# Mutations in a minibinder against a nucleotidyltransferase

Target nucleotidyltransferase: MEKRILEHLAALEKEKNIEILFAVESGSRAWGFASPDSDYDIRFVYKHSKDWYLNLWETKDTIEFMTEDDLDGSGWDIRKALRLLAKSNASFTGWLFSPVIYRANTAFLEELKILASENFNPIAGFHHFHAMNKGFEETLGTDKMTLKSFFYTIRTALCANWIAKKHTIPPVYFRELYELIDTSFHAKIDAVIQLKSERIEKSSDPVSDELIRLVRDVINENNELKNSLPSGKANQEAFNTFFLKYLDL

Starting minibinder: MRKKTKFEERVDVIARMVESGESNEEIRAYAKRSIGGGKKAELIAKYLEKIDPEIAESFRRIVSR

Here is the predicted structure of the unmutated complex.
Amino acid sequence: MEKRILEHLAALEKEKNIEILFAVESGSRAWGFASPDSDYDIRFVYKHSKDWYLNLWETKDTIEFMTEDDLDGSGWDIRKALRLLAKSNASFTGWLFSPVIYRANTAFLEELKILASENFNPIAGFHHFHAMNKGFEETLGTDKMTLKSFFYTIRTALCANWIAKKHTIPPVYFRELYELIDTSFHAKIDAVIQLKSERIEKSSDPVSDELIRLVRDVINENNELKNSLPSGKANQEAFNTFFLKYLDL
Amino acid sequence: MRKKTKFEERVDVIARMVESGESNEEIRAYAKRSIGGGKKAELIAKYLEKIDPEIAESFRRIVSR
Repeated sequence: MEKRILEHLAALEKEKNIEILFAVESGSRAWGFASPDSDYDIRFVYKHSKDWYLNLWETKDTIEFMTEDDLDGSGWDIRKALRLLAKSNASFTGWLFSPVIYRANTAFLEELKILASENFNPIAGFHHFHAMNKGFEETLGTDKMTLKSFFYTIRTALCANWIAKKHTIPPVYFRELYELIDTSFHAKIDAVIQLKSERIEKSSDPVSDELIRLVRDVINENNELKNSLPSGKANQEAFNTFFLKYLDL
Repeated sequence: MRKKTKFEERVDVIARMVESGESNEEIRAYAKRSIGGGKKAELIAKYLEKIDPEIAESFRRIVSR
């Protein structure tokens, strides 16, 4: 699959006359709790030649594809990506810090991670994960809960909790969030991740009441902390300097 | 001053997820679980058009799978 992805991305560079600056996996494969049938969800940042940015008319700054063999991808032009990052749209950090990298300009990616970390807005980041979590939590502990919905719920809860406590970009790899929770739960959650990865049908509900209570406790703590977060502000000049540098002056 | 319905608030979350580049699987899961089913995908898309037509187009592509 990785070879197929790299071939498609290379063909896309030729077709669109672009340079892909990095391409990563997003979603459960990047978070570390994929099922065998989990999608590939490819995200990438690209640039055009300098003259594209001088167009008299606005042109499309995104590229999307969905192939018949289930390659699903979305990419952003560098200008779009930087504008969104400067507005503290938190999930783009999920692309930057993904542990599953298909290809990258290493200097670009490392410098962009520094820019993102130095310009992170905890209020915006927390709100993003907390809002998603509110929607996912509705099935928690009900007969409609699935392994998928449980992991979306616990992940968004822990990402929000990370921001509320540390004021930094949360890790993308799910197990790195474990430092927020008591070590007695780590092996229990790992066991559920293993079952999800194998799709073992030994139980209709492998998530214990204990784990459900853990997630509810994290959500309650997030609700208590939501109004005490520090603000952050993006240094717009730093973003513009970065942009101009990578447009090759 | 008009309060947003639960549906409108949830569509705002979907708009943010799409705009922020959240994973497609998570967007599909949120739309299915939070708004109550696949038949509402076009209704969601129509409300997204009022926010940003490009977000609506991306959402339609995401849920078409």

None of these binders has been made or assayed, and all structures and binding effects are computed predictions.

## Trial 1: glycine 21 to valine

The starting design is the first reference. Its loop residue Gly21 forms backbone hydrogen bonds with target Arg43 and Trp95. With valine here, predicted binding is weaker, and glycine stays.

Val21 keeps those bonds and packs against target Arg43, Trp76 and Trp95, but nearby binder residues lose contacts. A branched side chain probably distorts a loop shape that suits glycine.

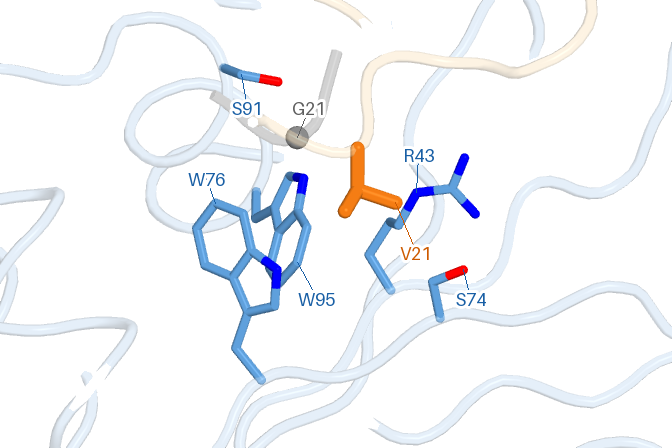
Glycine 21 to valine, with the old residue gray, the new one orange and target residues, including Arg43, Trp76 and Trp95, blue. Throughout, dashed lines are the polar contacts of just the one model drawn; the text follows the consensus of the predictions, so the two can differ.

## Trial 2: glutamate 25 to histidine

In binder helix 2, Glu25 lies against target Gly27 and Ser28 and hydrogen-bonds to Ser28 and Tyr152. The histidine variant is far less likely to bind, by the model, and is dropped.

It cannot be placed reliably on the target, so its contacts are unknown. A bulky, mostly neutral ring may be a poor substitute for a carboxylate at this polar site.

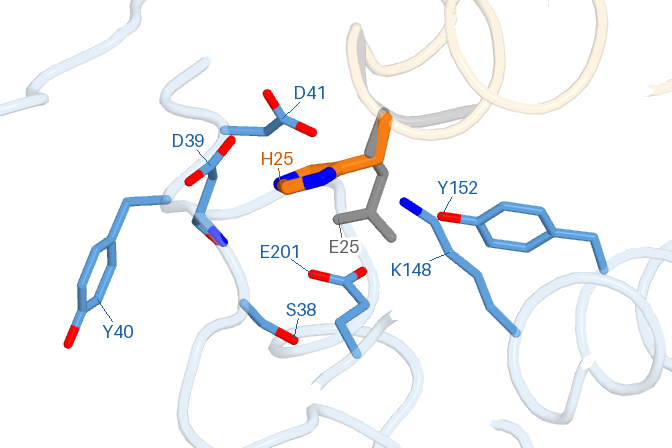
Glutamate 25 to histidine, with target Asp39, Lys148 and Tyr152.

## Trial 3: glutamate 26 to asparagine and arginine 61 to asparagine

Binder Glu26, in helix 2, touches target Trp31, Phe136 and Tyr152 and forms a salt bridge with Arg155. Binder Arg61, in helix 4, pairs with target Glu64 and Asp72. The double mutant is expected to be a weaker binder, and neither mutation is kept.

Asn26 still touches Trp31 and Phe136 but lacks the salt bridge, while Asn61 makes no lasting contact. Lost charge pairing is a likely cause, although the mutations cannot be judged separately.

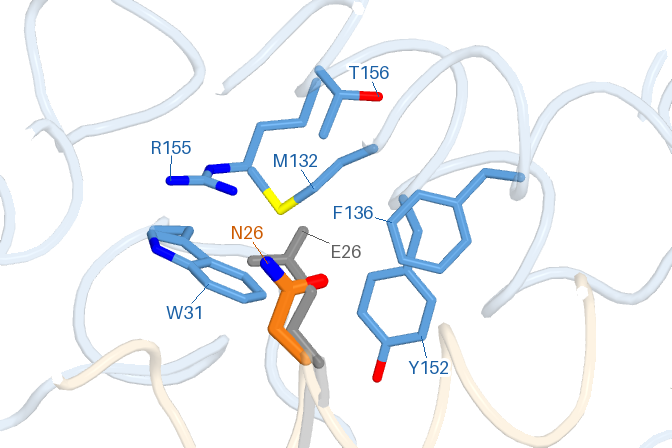
Glutamate 26 to asparagine, with target Trp31, Phe136 and Arg155.

## Trial 4: serine 23 to proline

Ser23, in the binder loop just before helix 2, rests against target Ser26 and Trp31. Predicted binding is much stronger with proline, and this variant becomes the reference.

Pro23 keeps both neighbors and also reaches target Gly27. Its ring probably fills the site better and stiffens the loop, outweighing losses elsewhere, such as the salt bridge from binder Glu22 to target Arg155.

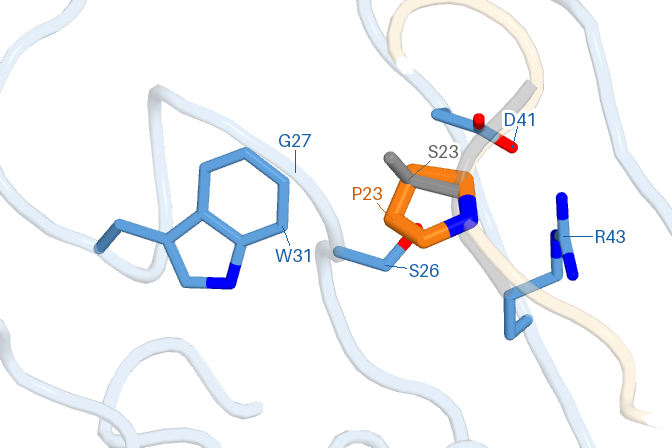
Serine 23 to proline, with target Ser26, Gly27 and Trp31.

## Trial 5: arginine 65 to serine

The binder's C-terminal Arg65 lies against target Met66 and forms a salt bridge with Asp72. Serine leaves predicted binding about the same, so the reference stands.

Ser65 has no persistent partner, which suggests that the contacts at this chain end contribute little.

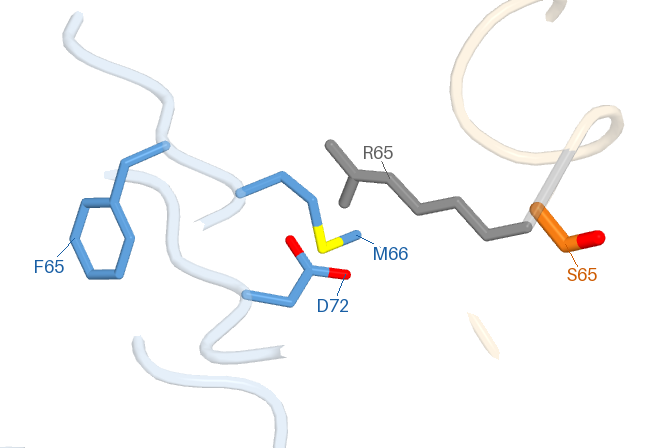
Arginine 65 to serine, with target Phe65, Met66 and Asp72.

## Trial 6: arginine 28 to tyrosine

Arg28, in binder helix 2, forms a salt bridge with target Asp39. By the model, the tyrosine variant is about as likely to bind as the reference, and arginine is retained.

Tyr28 does not engage the target consistently. The salt bridge may do little more than repay the cost of drawing its charges out of water.

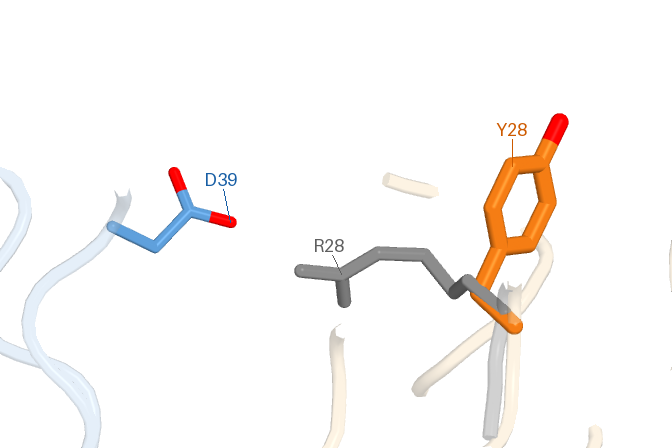
Arginine 28 to tyrosine, with target Asp39.

## Trial 7: tyrosine 30 to serine and arginine 65 to tyrosine

Tyr30, in binder helix 2, covers target Met132, Gly135 and Phe136, while the terminal Arg65 contacts target Met66 and Asp72. Together the mutations give weaker predicted binding, and both are discarded.

Ser30 only grazes Phe136, and Tyr65 retains just Met66. Because position 65 tolerates serine, losing the ring at position 30 is the likelier cause, though neither mutation is tried alone.

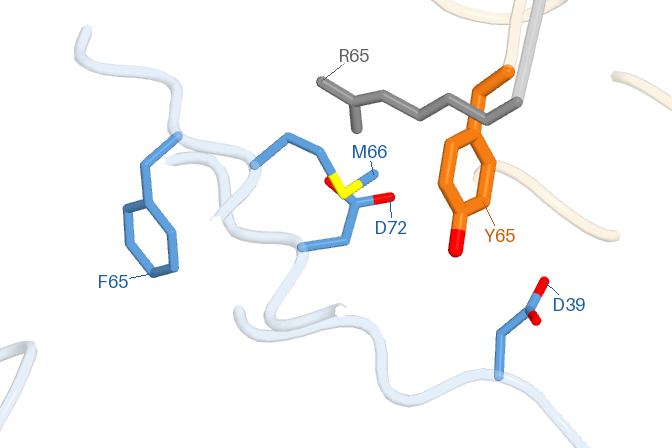
Arginine 65 to tyrosine, with target Phe65, Met66 and Asp72.

## Trial 8: asparagine 24 to tyrosine

Asn24 begins binder helix 2, hydrogen-bonding to target Asp41 through its backbone and to Arg43 and Asp72 through its side chain. Predicted binding is essentially unchanged with tyrosine, which is not adopted.

Tyr24 preserves the backbone bond and lies against the same residues. This packing may compensate for the lost side-chain hydrogen bonds.

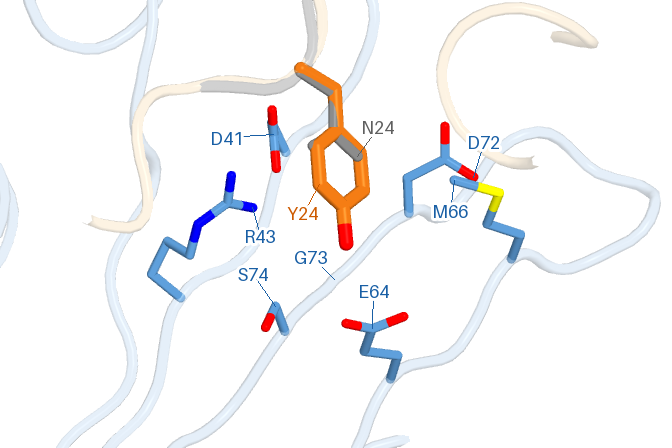
Asparagine 24 to tyrosine, with target Asp41, Arg43 and Asp72.

## Trial 9: arginine 65 to valine

The reference still ends in Arg65, which touches target Met66 and pairs with Asp72. The valine variant is expected to be a comparable binder, and arginine stays.

Val65 keeps the Met66 contact without the salt bridge. As with serine, the positive charge appears dispensable.

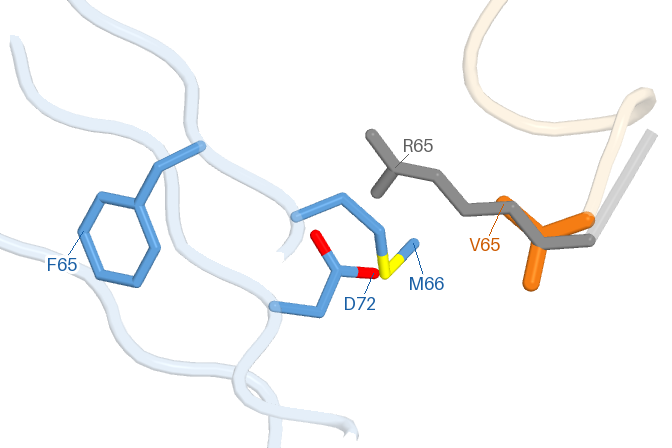
Arginine 65 to valine, with target Phe65, Met66 and Asp72.

## Trial 10: glutamate 26 to aspartate

From binder helix 2, Glu26 lies against target Trp31 and Phe136 and pairs with Arg155. Aspartate has the same charge but is one methylene shorter. This variant is expected to be a much weaker binder and is set aside.

No dependable bound arrangement emerges. Reach probably matters, since the similarly short asparagine also appears in a variant with weaker predicted binding. Aspartate may carry the added cost of a charge stranded beside aromatic rings.

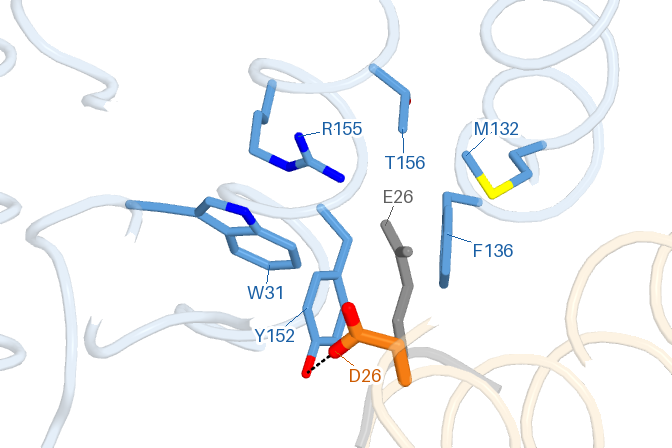
Glutamate 26 to aspartate, with target Trp31, Phe136 and Arg155.

## Trial 11: arginine 10 to histidine and glutamate 25 to aspartate

Arg10, in binder helix 1, forms a salt bridge with target Glu138. Binder Glu25, in helix 2, hydrogen-bonds to target Ser28 and Tyr152. The double mutant is more likely to bind, by the model, and both mutations enter the reference.

His10 hydrogen-bonds to Glu138. Asp25 gives up Ser28, keeps Tyr152 and gains a salt bridge with target Lys148, but sits near the like charge of target Asp39. This trial alone cannot assign the gain to either mutation.

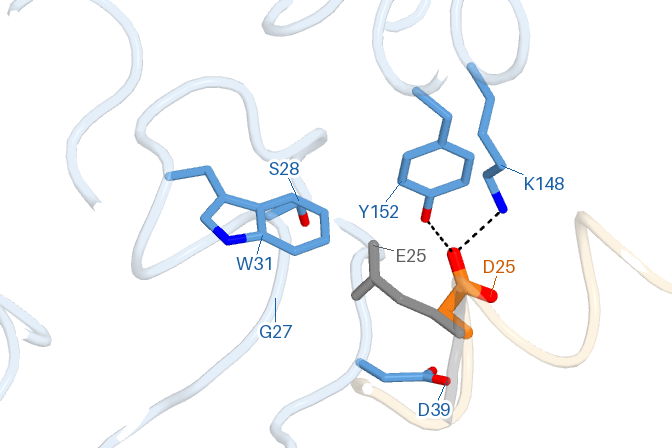
Glutamate 25 to aspartate, with target Ser28, Asp39, Lys148 and Tyr152.

## Trial 12: aspartate 25 to glutamate

Binder Asp25, which contacts target Lys148 and Tyr152 close to Asp39, reverts to glutamate while His10 remains. Predicted binding is about the same, so the reference keeps aspartate.

Glu25 bonds to target Ser28 and Tyr152 and touches Gly27. The two acids seem interchangeable, which points to His10 as the source of the preceding gain, although its contacts do not explain why.

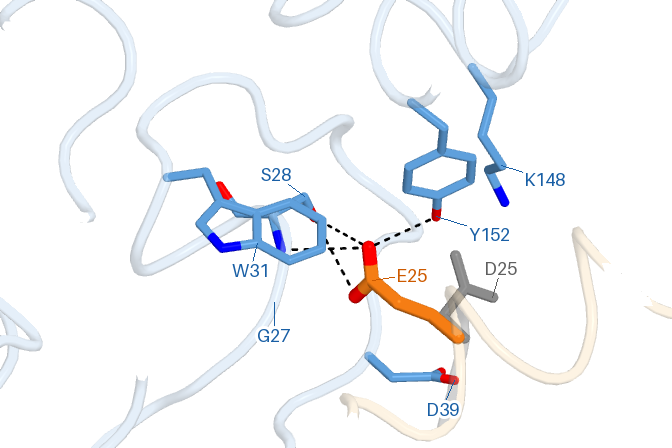
Aspartate 25 to glutamate, with target Gly27, Ser28, Lys148 and Tyr152.

## Trial 13: lysine 6 to valine

In the reference, Lys6 of helix 1 forms a salt bridge with target Glu138. The valine variant is about equally likely to bind, by the model, and is not carried forward.

Val6 holds no stable contact. The bridge may be redundant because binder His10 also engages Glu138.

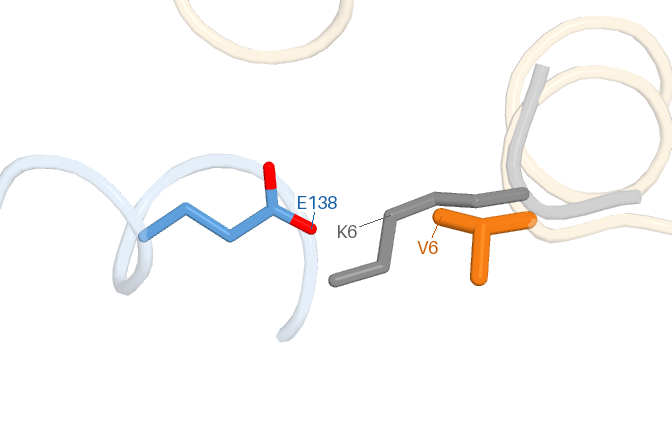
Lysine 6 to valine, with target Glu138.

## Trial 14: lysine 6 to threonine

The same binder lysine, paired with target Glu138, is replaced by a small polar residue. Predicted binding shows no clear change, and lysine remains.

Like valine, Thr6 finds no regular partner, supporting the view that this position contributes little.

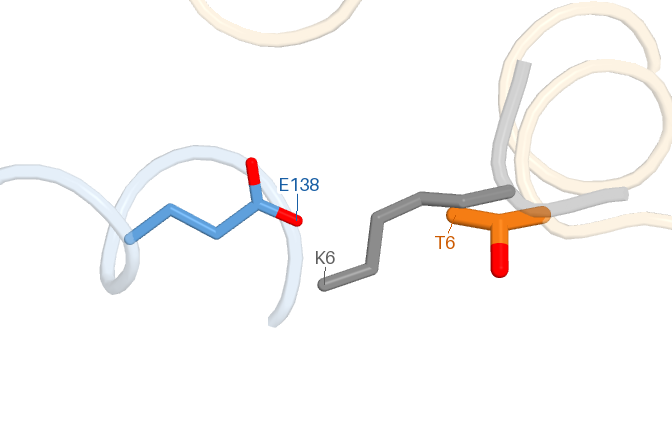
Lysine 6 to threonine, with target Glu138.

## Trial 15: arginine 33 to isoleucine

Arg33, in binder helix 2, hydrogen-bonds to target Thr139 and the backbone of Gly135 and Phe136, and leans on Phe136 and Thr139. With isoleucine, the design is expected to be a stronger binder and becomes the reference.

Ile33 packs against target Phe136 and Ser149. The arginine's hydrogen bonds disappear, as does the salt bridge from binder Lys6. A compact hydrophobic group probably suits the Phe136 surface better than a flexible, charged one.

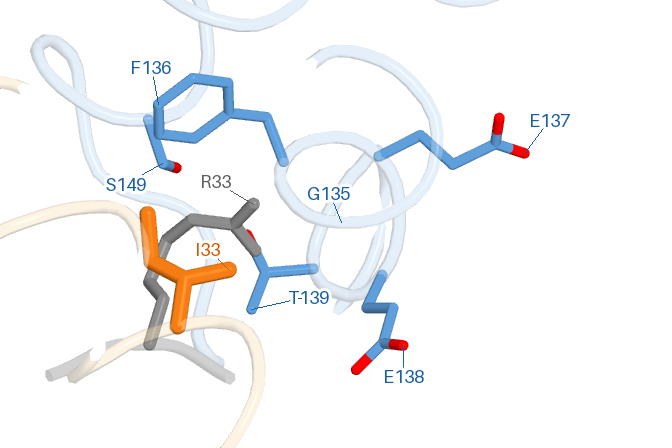
Arginine 33 to isoleucine, with target Gly135, Phe136, Thr139 and Ser149.

## Final design

The best design carries serine 23 to proline, arginine 10 to histidine, glutamate 25 to aspartate and arginine 33 to isoleucine. Its predicted binding is much stronger than that of the start, and its interface is modelled with confidence.

Final sequence: MRKKTKFEEHVDVIARMVESGEPNDEIRAYAKISIGGGKKAELIAKYLEKIDPEIAESFRRIVSR

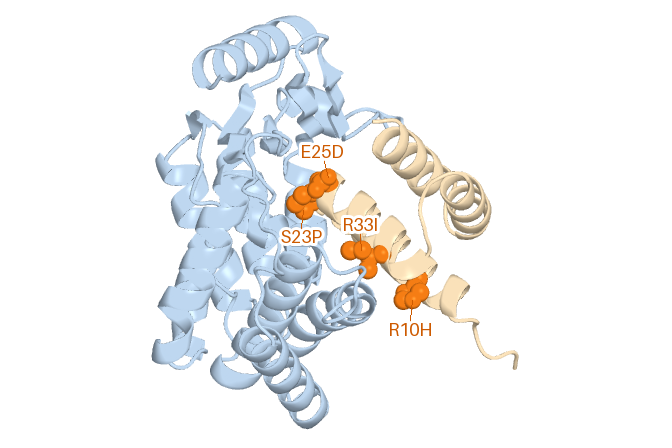
The final complex, with the target pale blue, the binder pale orange and side chains that differ from the start as orange spheres.

## What the predictions favor

The modelled interface centers on binder residues 20 to 33, a loop and the helix that follows it. In the loop, the predictions favor glycine at 21, beside target Arg43 and Trp95, and proline at 23, against target Trp31. In the helix, they favor either acid at 25, near target Tyr152, and glutamate at 26, long enough to reach target Arg155. The target surface around Phe136 suits isoleucine at 33 and probably an aromatic ring at 30. In helix 1, histidine appears preferable to arginine at 10, facing target Glu138. Binder Val13, Met17 and Glu22 all touch target Met132 but are not varied.

Binder positions 6, 24, 28 and 65 tolerate the single mutations tried, even where a salt bridge is lost. The predictions disfavor valine at 21, histidine at 25, a shorter side chain at 26 and, less certainly, a small polar residue at 30.